The surface covered by the binder lay on the ATP-binding domain of CrhR, an RNA helicase from Synechocystis sp., where a strand bearing a phenylalanine ran among helices and loops rich in arginine. All structures and binding effects described here were predicted by a model, and experiments might show otherwise.

Target sequence: IPLLLSGRDMLAQSQTGTGKTAAFALPLMDRIDPEGDLQALILTPTRELAQQVAEAMKDFSHERRLFILNVYGGQSIERQIRSLERGVQIVVGTPGRVIDLIDRKKLKLETIQWVVLDEADEMLSMGFIDDVKTILRKTPPTRQTACFSATMPREIKELVNQFLNDPALV

Starting sequence of the 86-residue minibinder: MSEIDRQAAELAAEVKAEIRAGRPNELRRRLLARSEDDQFFRVVERLYDNLLRAVHANPDDDLLLEAFVFARDLFNEIKRRRARAQ

In silico complex, binder last:
Amino acid sequence: IPLLLSGRDMLAQSQTGTGKTAAFALPLMDRIDPEGDLQALILTPTRELAQQVAEAMKDFSHERRLFILNVYGGQSIERQIRSLERGVQIVVGTPGRVIDLIDRKKLKLETIQWVVLDEADEMLSMGFIDDVKTILRKTPPTRQTACFSATMPREIKELVNQFLNDPALV
Amino acid sequence: MSEIDRQAAELAAEVKAEIRAGRPNELRRRLLARSEDDQFFRVVERLYDNLLRAVHANPDDDLLLEAFVFARDLFNEIKRRRARAQ
């Protein structure tokens, strides 16, 4: 928790769960302006994990009045677009749907201050790593990035070297 | 249920009804006229908090999304007006 408050990028080698979600979600939500534009993007490998992360964040989001939107494949993209048009502060989603929304010009990442990559090695194994890189290129270089991964294959090390700045290792 | 809770629930029903009827702007103007009423501000705050929980619980409900947006925008504008009036 103190490392996220430091402003440094972070690389954590561990499996995620609801307890690990709290480790990044609480400090992140304390920093988000509820009257601001989209400020945080959390990428997960699966729809199910995106739902779990968003659910774990909801109790804290209500105290801070933050609108959280899940975006993942297999659900109506039109409903997700409508929510985005009304203004959200936090998006939790899978790389493929995030790319689709960017390509449609319905999700714009210029205001993002925080990116979380949850289960990055699983996103690699599912073939999403190039999508993740594309997404990161669309966010400001001033962003704070946290990467959670159980393993560190070469492609994850390359991602970290390219997109994280002097990360604290946890 | 507190009086603020009851009034927030009644206001939520009114917001939804006026959205369905195509008259949300008229409702907004009437409610903004009450910006300096302290108890009303607490009702709007409760409305916003309640609708945020509701939209998170029902992400596919378009009417609920619009009611939430109405409540958020109303709360923020009342807050701004009250800060200026001191």
């Amino acid at each position: 928790i103190p490392l996220l408050l430091s402003g440094r990028d972070m690389l954590a080698q561990s499996q995620t769960g609801t307890g690990k979600t709290a480790a990044f979600a609480l400090p992140l939500m304390d920093r988000i302006d509820p009257e601001g534009d989209l400020q945080a993007l959390i990428l997960t490998p699966t729809r199910e994990l995106a739902q779990q992360v968003a659910e774990a964040m909801k109790d804290f989001s209500h105290e801070r009045r933050l609108f959280i939107l899940n975006v993942y494949g297999g659900q109506s993209i039109e409903r997700q677009i409508r929510s985005l048009e009304r203004g959200v502060q936090i998006v939790v989603g899978t790389p493929g749907r995030v790319i689709d929304l960017i390509d449609r010009k319905k999700l714009k990442l210029e205001t993002i201050q925080w990116v979380v990559l949850d289960e990055a090695d699983e996103m690699l194994s599912m073939g999403f790593i190039d999508d993740v890189k594309t997404i990161l290129r669309k966010t400001p270089p001033t962003r704070q990035t946290a990467c959670f991964s159980a393993t560190m294959p070469r492609e994850i090390k390359e991602l970290v070297n390219q997109f994280l700045n002097d990360p604290a290792l946890v | 249920m507190s009086e603020i809770d009851r009034q927030a629930a009644e206001l939520a029903a009114e917001v939804k009804a006026e959205i369905r009827a195509g008259r949300p702007n008229e409702l907004r103007r009437r409610l903004l006229a009450r910006s300096e009423d302290d108890q009303f501000f607490r009702v709007v705050e409760r409305l916003y908090d309640n609708l945020l929980r509701a939209v998170h619980a029902n992400p596919d409900d378009d009417l609920l999304l619009e009611a939430f947006v109405f409540a958020r925008d109303l709360f923020n504008e009342i807050k701004r007006r009250r800060a200026r009036a001191q």

Helix 3 of the binder lay against the target's H62, R65 and F67, while helix 4 ran past the target's R82, R86 and E35. The loop between the two helices faced the target's R79. Each mutant was built from, and compared with, the best design up to that point, called the working design. Substitutions always refer to binder positions.

With L52F/R53Q/D62Y, the modelled interface deteriorated sharply, and the binder could not be placed with confidence. On helix 3, L52 had rested against the target's H62, R65, L66 and F67, and R53 had hydrogen-bonded to H62. On helix 4, D62 had formed a salt bridge with target R82. Crowding by phenylalanine and the loss of polar partners were both plausible causes, but could not be separated.

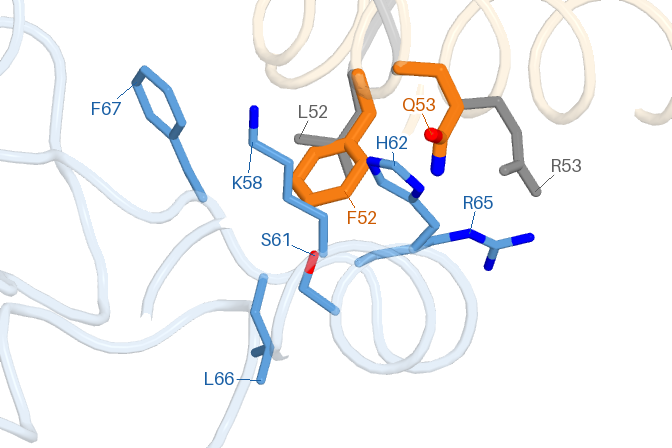
L52F and R53Q overlaid on the earlier pose near target H62, R65 and F67, with old side chains gray, new ones orange and target residues blue. The close-ups each come from a single predicted structure, whose polar contacts are dashed; the text follows the consensus of the predictions, so the two can differ.

V69Y/R72K/K79E, all on helix 4, also caused a large deterioration. Y69 kept valine's contact with target R86, reached F67 and hydrogen-bonded to the backbone of G87. However, K72 lacked arginine's hydrogen bonds to the target backbone at R86 and G87, and merely grazed P34. E79 turned a salt bridge with target E35 into a meeting of like charges, and binder L65 and N76 lost packing. These costs probably outweighed anything the tyrosine offered.

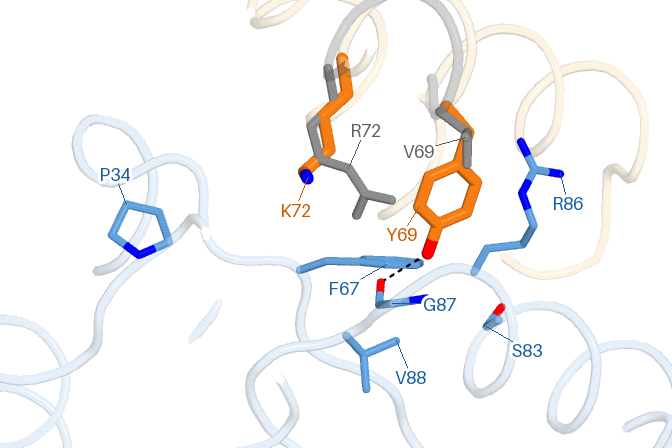
V69Y and R72K with target P34, F67, R86 and G87.

The single substitution F68Y made the modelled interface plainly deteriorate. Both the old and new rings on helix 4 packed against target F67, so the contacts did not explain the result. The added hydroxyl may have been costly to bury without a partner.

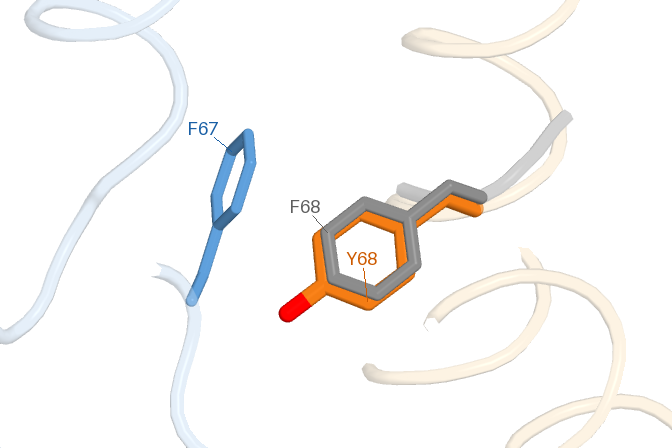
F68Y beside target F67.

For E45S/L52A/R53K, the deterioration was severe and left no reliable pose. Serine could not reproduce the salt bridge from binder E45 to target R65, and alanine removed most of the side chain at position 52. Lysine kept the charge of R53 but not the guanidinium group that had met target H62. Any of these changes to helix 3 could have contributed.

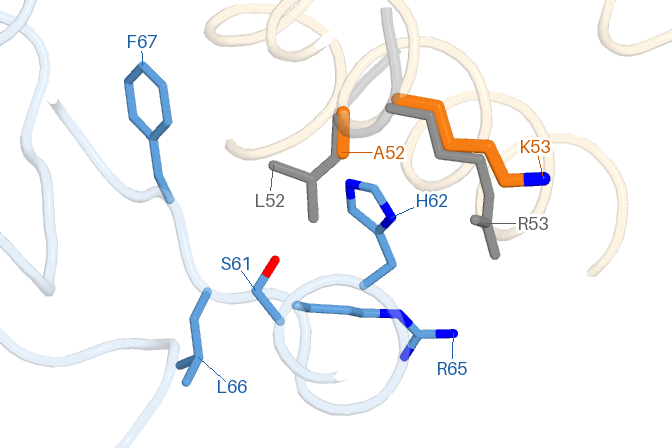
L52A and R53K superimposed on the earlier pose, near target H62, R65, L66 and F67.

D60E/E66P/N76P led to a steep deterioration, with no dependable placement of the binder. D60 in the loop had paired with target R79, E66 with target R86, and N76 had touched target E35. Proline lacks the backbone NH needed for helical hydrogen bonding, so the two in helix 4 were likelier culprits than the longer acid, though neither was tested alone.

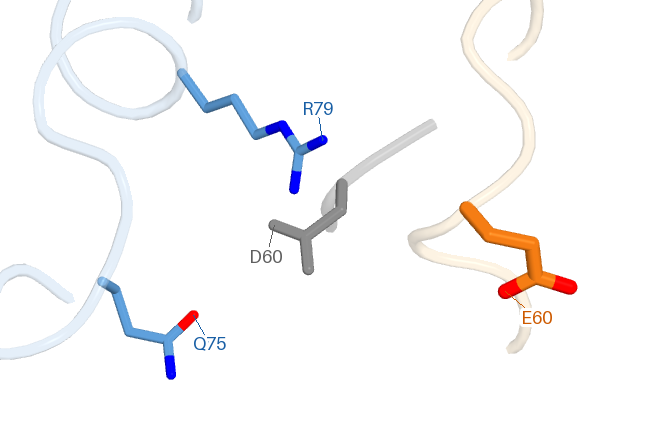
D60E overlaid on the earlier pose beside target Q75 and R79.

P59D improved the modelled interface and became the working design. The loop proline had made no lasting contact, whereas D59 formed a backbone hydrogen bond with target R79. Removing the proline ring may have freed the loop to approach the arginine, where a negative charge would also be welcome.

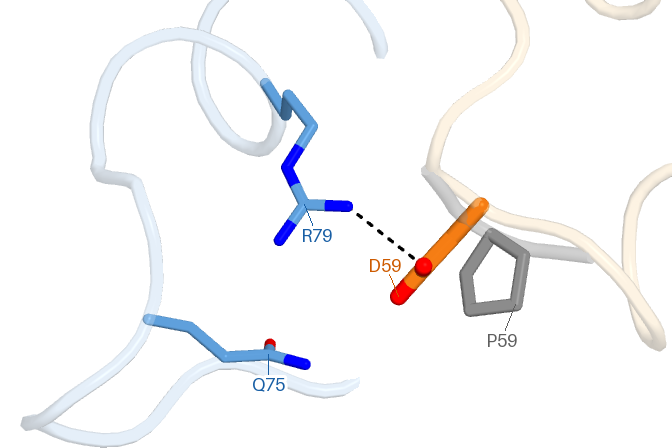
P59D with target Q75 and R79.

With V69F/N76Y, the modelled interface improved, and both helix 4 substitutions were carried forward. V69 had touched only target R86, while F69 also reached F67 and S83. Y76 packed against target E35, as asparagine had. Elsewhere, binder H56 gained packing against target H62 and binder D73 paired with target R86, while binder L65 left F67, R82 and R86. The broad aromatic face at position 69 offered an appealing explanation, but the credit belonged to the pair.

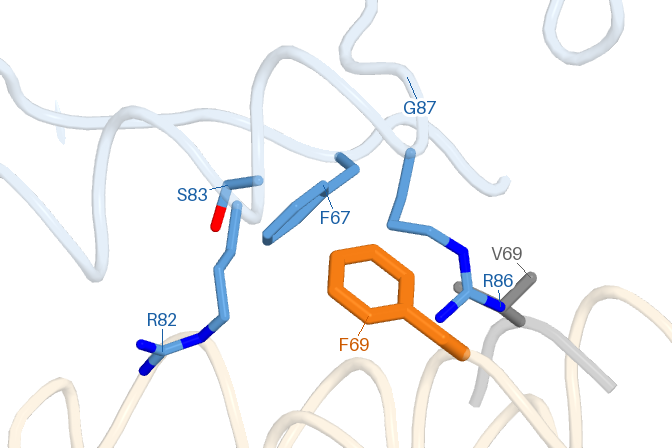
V69F among target F67, R82, S83 and R86.

L52I made the modelled interface deteriorate so heavily that no trustworthy pose remained. Leucine had fitted against the target's H62, R65 and F67. Isoleucine has the same size and similar hydrophobicity, but branches closer to the backbone. Its effect suggested that this site needed a particular shape, a reading consistent with the earlier phenylalanine and alanine mutants.

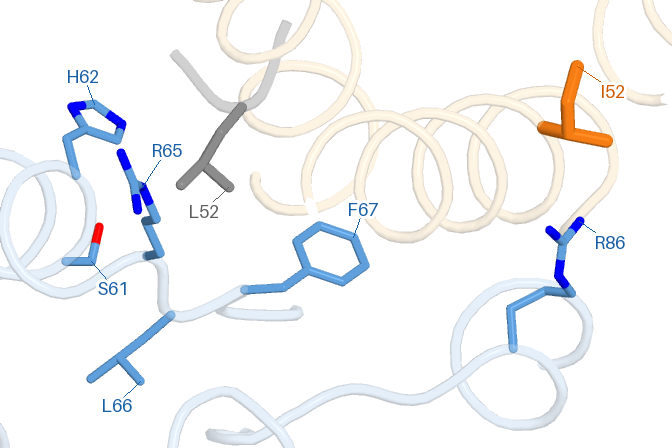
L52I superimposed on the earlier pose, with target H62, R65, L66 and F67.

A large deterioration followed Y48Q/L65E. The Y48 ring on helix 3 had lain against target R65, which glutamine hardly reached. On helix 4, L65 had by now settled against target R79, and glutamate exchanged that packing for a hydrogen bond to target S83. Arginine presents a flat head and a hydrocarbon stem as well as a charge, and both substitutions probably gave up useful cover of such surfaces.

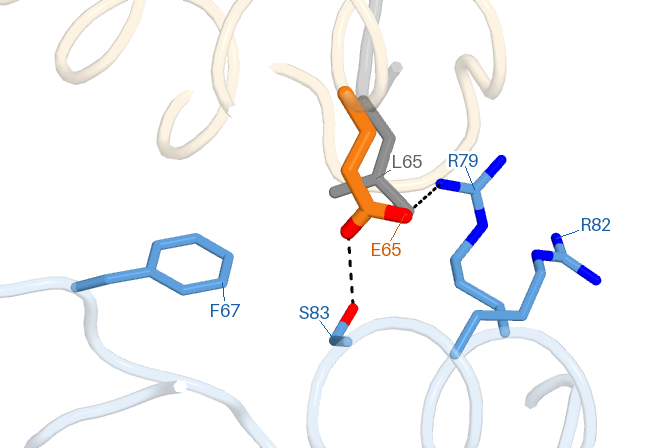
L65E near target F67, R79, R82 and S83.

A12L/Y48F/D62N improved the modelled interface, giving a new working design. Position 12, on helix 1, had no steady target contact before or after. F48 packed on target R65 just as tyrosine had. N62 gave up salt bridges to target R79 and R82 and only brushed R79, while binder N58 gained a backbone hydrogen bond with that arginine. The loop may have settled more favorably, but the contacts did not establish which substitution helped.

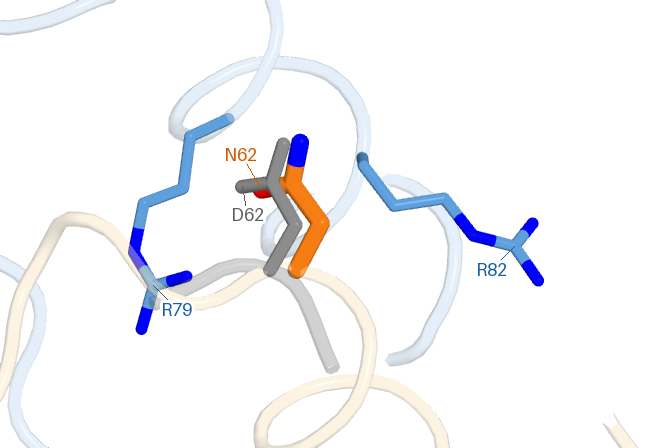
D62N beside target R79 and R82.

D59E left the modelled interface essentially unchanged in quality, and aspartate was retained. The longer glutamate kept the backbone hydrogen bond with target R79, added hydrogen bonds to the target's N70, Y72 and Q75, and packed against Q75. Binder L52 also touched target L66. Extra polar contacts need not pay, since they can be offset by displacing water and restraining a flexible side chain.

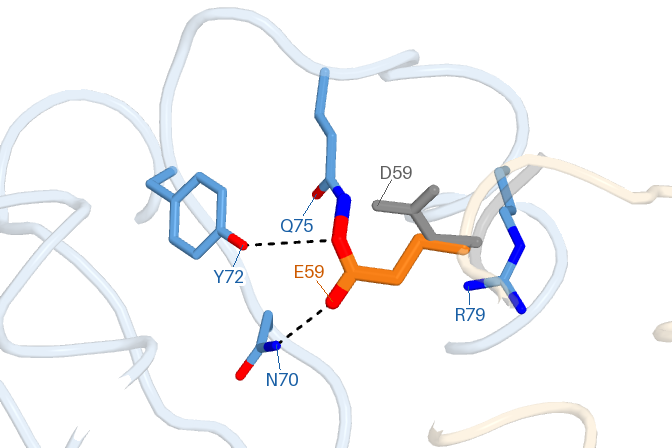
D59E with target N70, Y72, Q75 and R79.

The reversion F48Y caused a drastic deterioration, and the binder's position became uncertain. Phenylalanine had packed against target R65, and the only addition was a hydroxyl. This isolated a preference for phenylalanine in the working design. Yet tyrosine had occupied the same spot in earlier designs, so the preference probably depended on the other substitutions, in a way the contacts did not reveal.

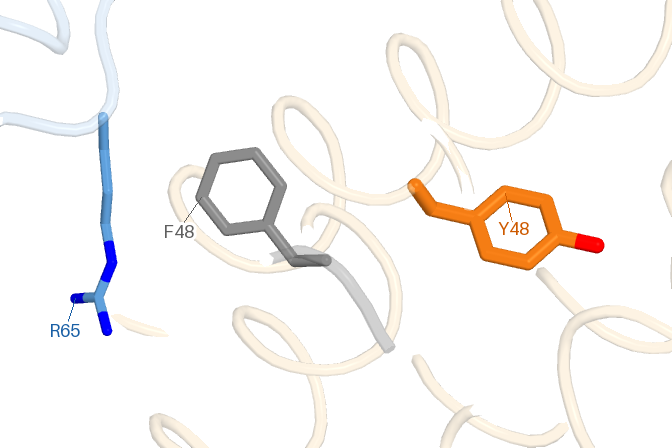
F48Y overlaid on the earlier pose next to target R65.

Under E45I/F48Y, the modelled interface again deteriorated greatly, with no convincing pose. Both E45 and F48 had contacted target R65, and isoleucine could not supply the glutamate's salt bridge. Since F48Y alone had been so damaging, this mutant showed only that E45I did not rescue it.

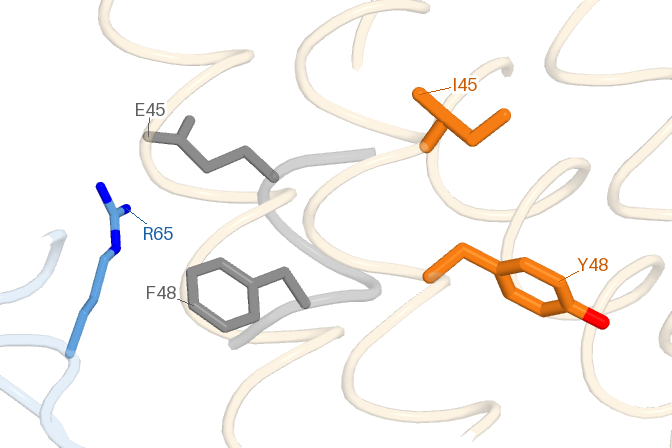
E45I and F48Y superimposed on the earlier pose around target R65.

F69A/D73E/R80Q produced a major deterioration and no credible binding arrangement. Alanine removed the ring that had spanned target F67, S83 and R86. Glutamate lengthened the acid paired with R86, and glutamine removed the charge behind a salt bridge between binder R80 and target E35. Lost packing was a likely factor, although all three helix 4 changes remained suspects.

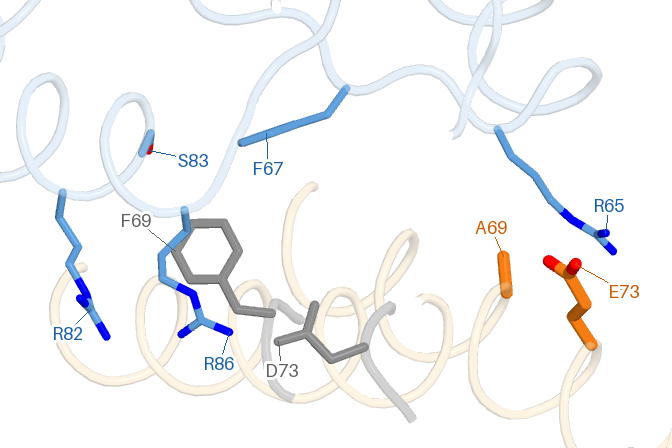
F69A and D73E overlaid on the earlier pose near target F67, S83 and R86.

With F48Y/Y76K, the modelled interface deteriorated badly and the pose was unresolved. F48 had covered target R65, and Y76 had rested on target E35. Lysine might in principle pair with that glutamate, but it did not compensate for F48Y, and its own effect remained unknown.

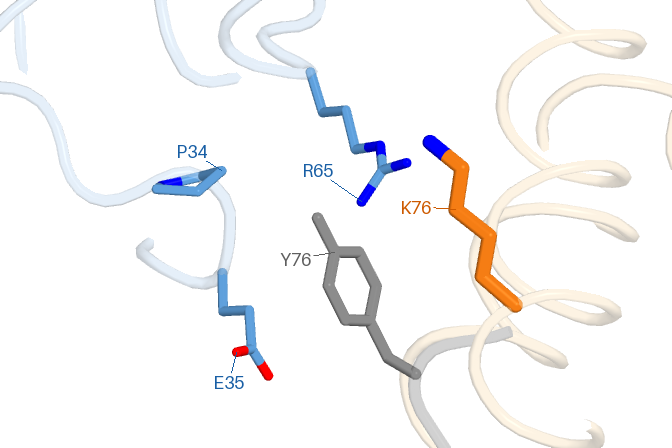
Y76K superimposed on the earlier pose beside target P34, E35 and R65.

D49Y/L52F/E66M brought a pronounced deterioration, and the binder found no well-defined position. D49 had formed a salt bridge with target R65, and E66 with target R82 and R86, so both acids were lost to uncharged side chains. Phenylalanine also added bulk where L52 had met the target's H62, R65 and F67. Poorer charge matching and poorer fit could both have mattered.

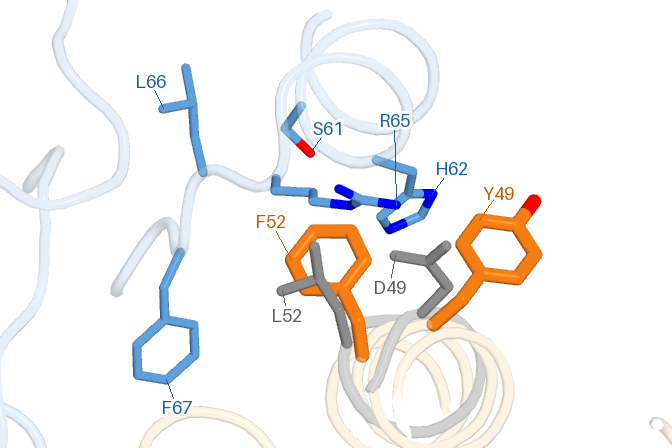
L52F and D49Y overlaid on the earlier pose near target H62, R65 and F67.

L65Q on its own made the modelled interface deteriorate sharply, leaving no secure pose. Leucine had packed against target R79, and glutamine put a polar amide in its place. Together with the earlier glutamate mutant, this suggested that position 65 needed a nonpolar side chain despite its charged surroundings.

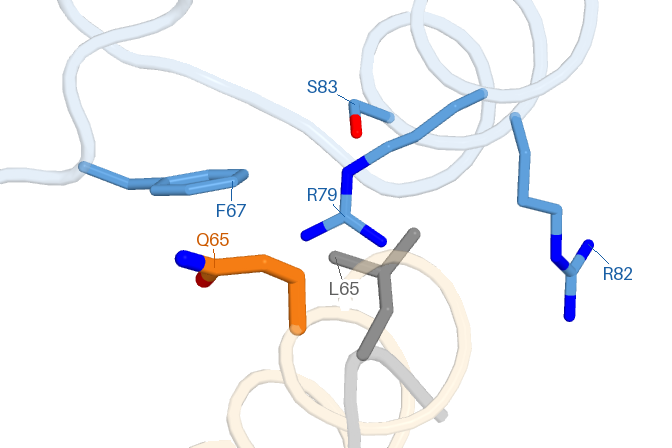
L65Q superimposed on the earlier pose among target F67, R79, R82 and S83.

The best design overall carried A12L/Y48F/P59D/D62N/V69F/N76Y. Its modelled interface was greatly improved over the start and was predicted with confidence.

Final sequence: MSEIDRQAAELLAEVKAEIRAGRPNELRRRLLARSEDDQFFRVVERLFDNLLRAVHANDDDNLLLEAFFFARDLFYEIKRRRARAQ

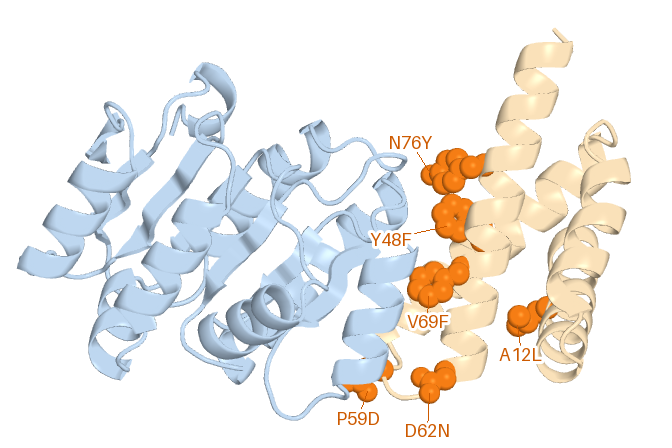
The final complex, with the target pale blue, the binder pale orange and side chains that differ from the start shown as orange spheres.

For this target, the predictions favored nonpolar packing around its F67 and along its arginines. Single substitutions gave the firmest support to leucine at binder positions 52 and 65, and to phenylalanine over tyrosine at 68 and, in the final setting, at 48. F69 extended the packing and Y76 lay against target E35, though these two were favored only as a pair. Binder V55 and H56 also contacted target F67 but were never varied.

Around this core, the favored design matched charges: binder E45 and D49 with target R65, binder E66 and D73 with target R86, and binder R80 with target E35. Binder R72 hydrogen-bonded to the target backbone. These positions were changed only in combinations, so their individual worth was less certain. In the loop, either acid at position 59 suited the approach to target R79 better than proline.

The predictions argued against reshaping L52, making position 65 polar, or adding hydroxyls to F48 and F68. More tentatively, they discouraged prolines in helix 4, an acid facing target E35, and trading close nonpolar packing for an extra hydrogen bond.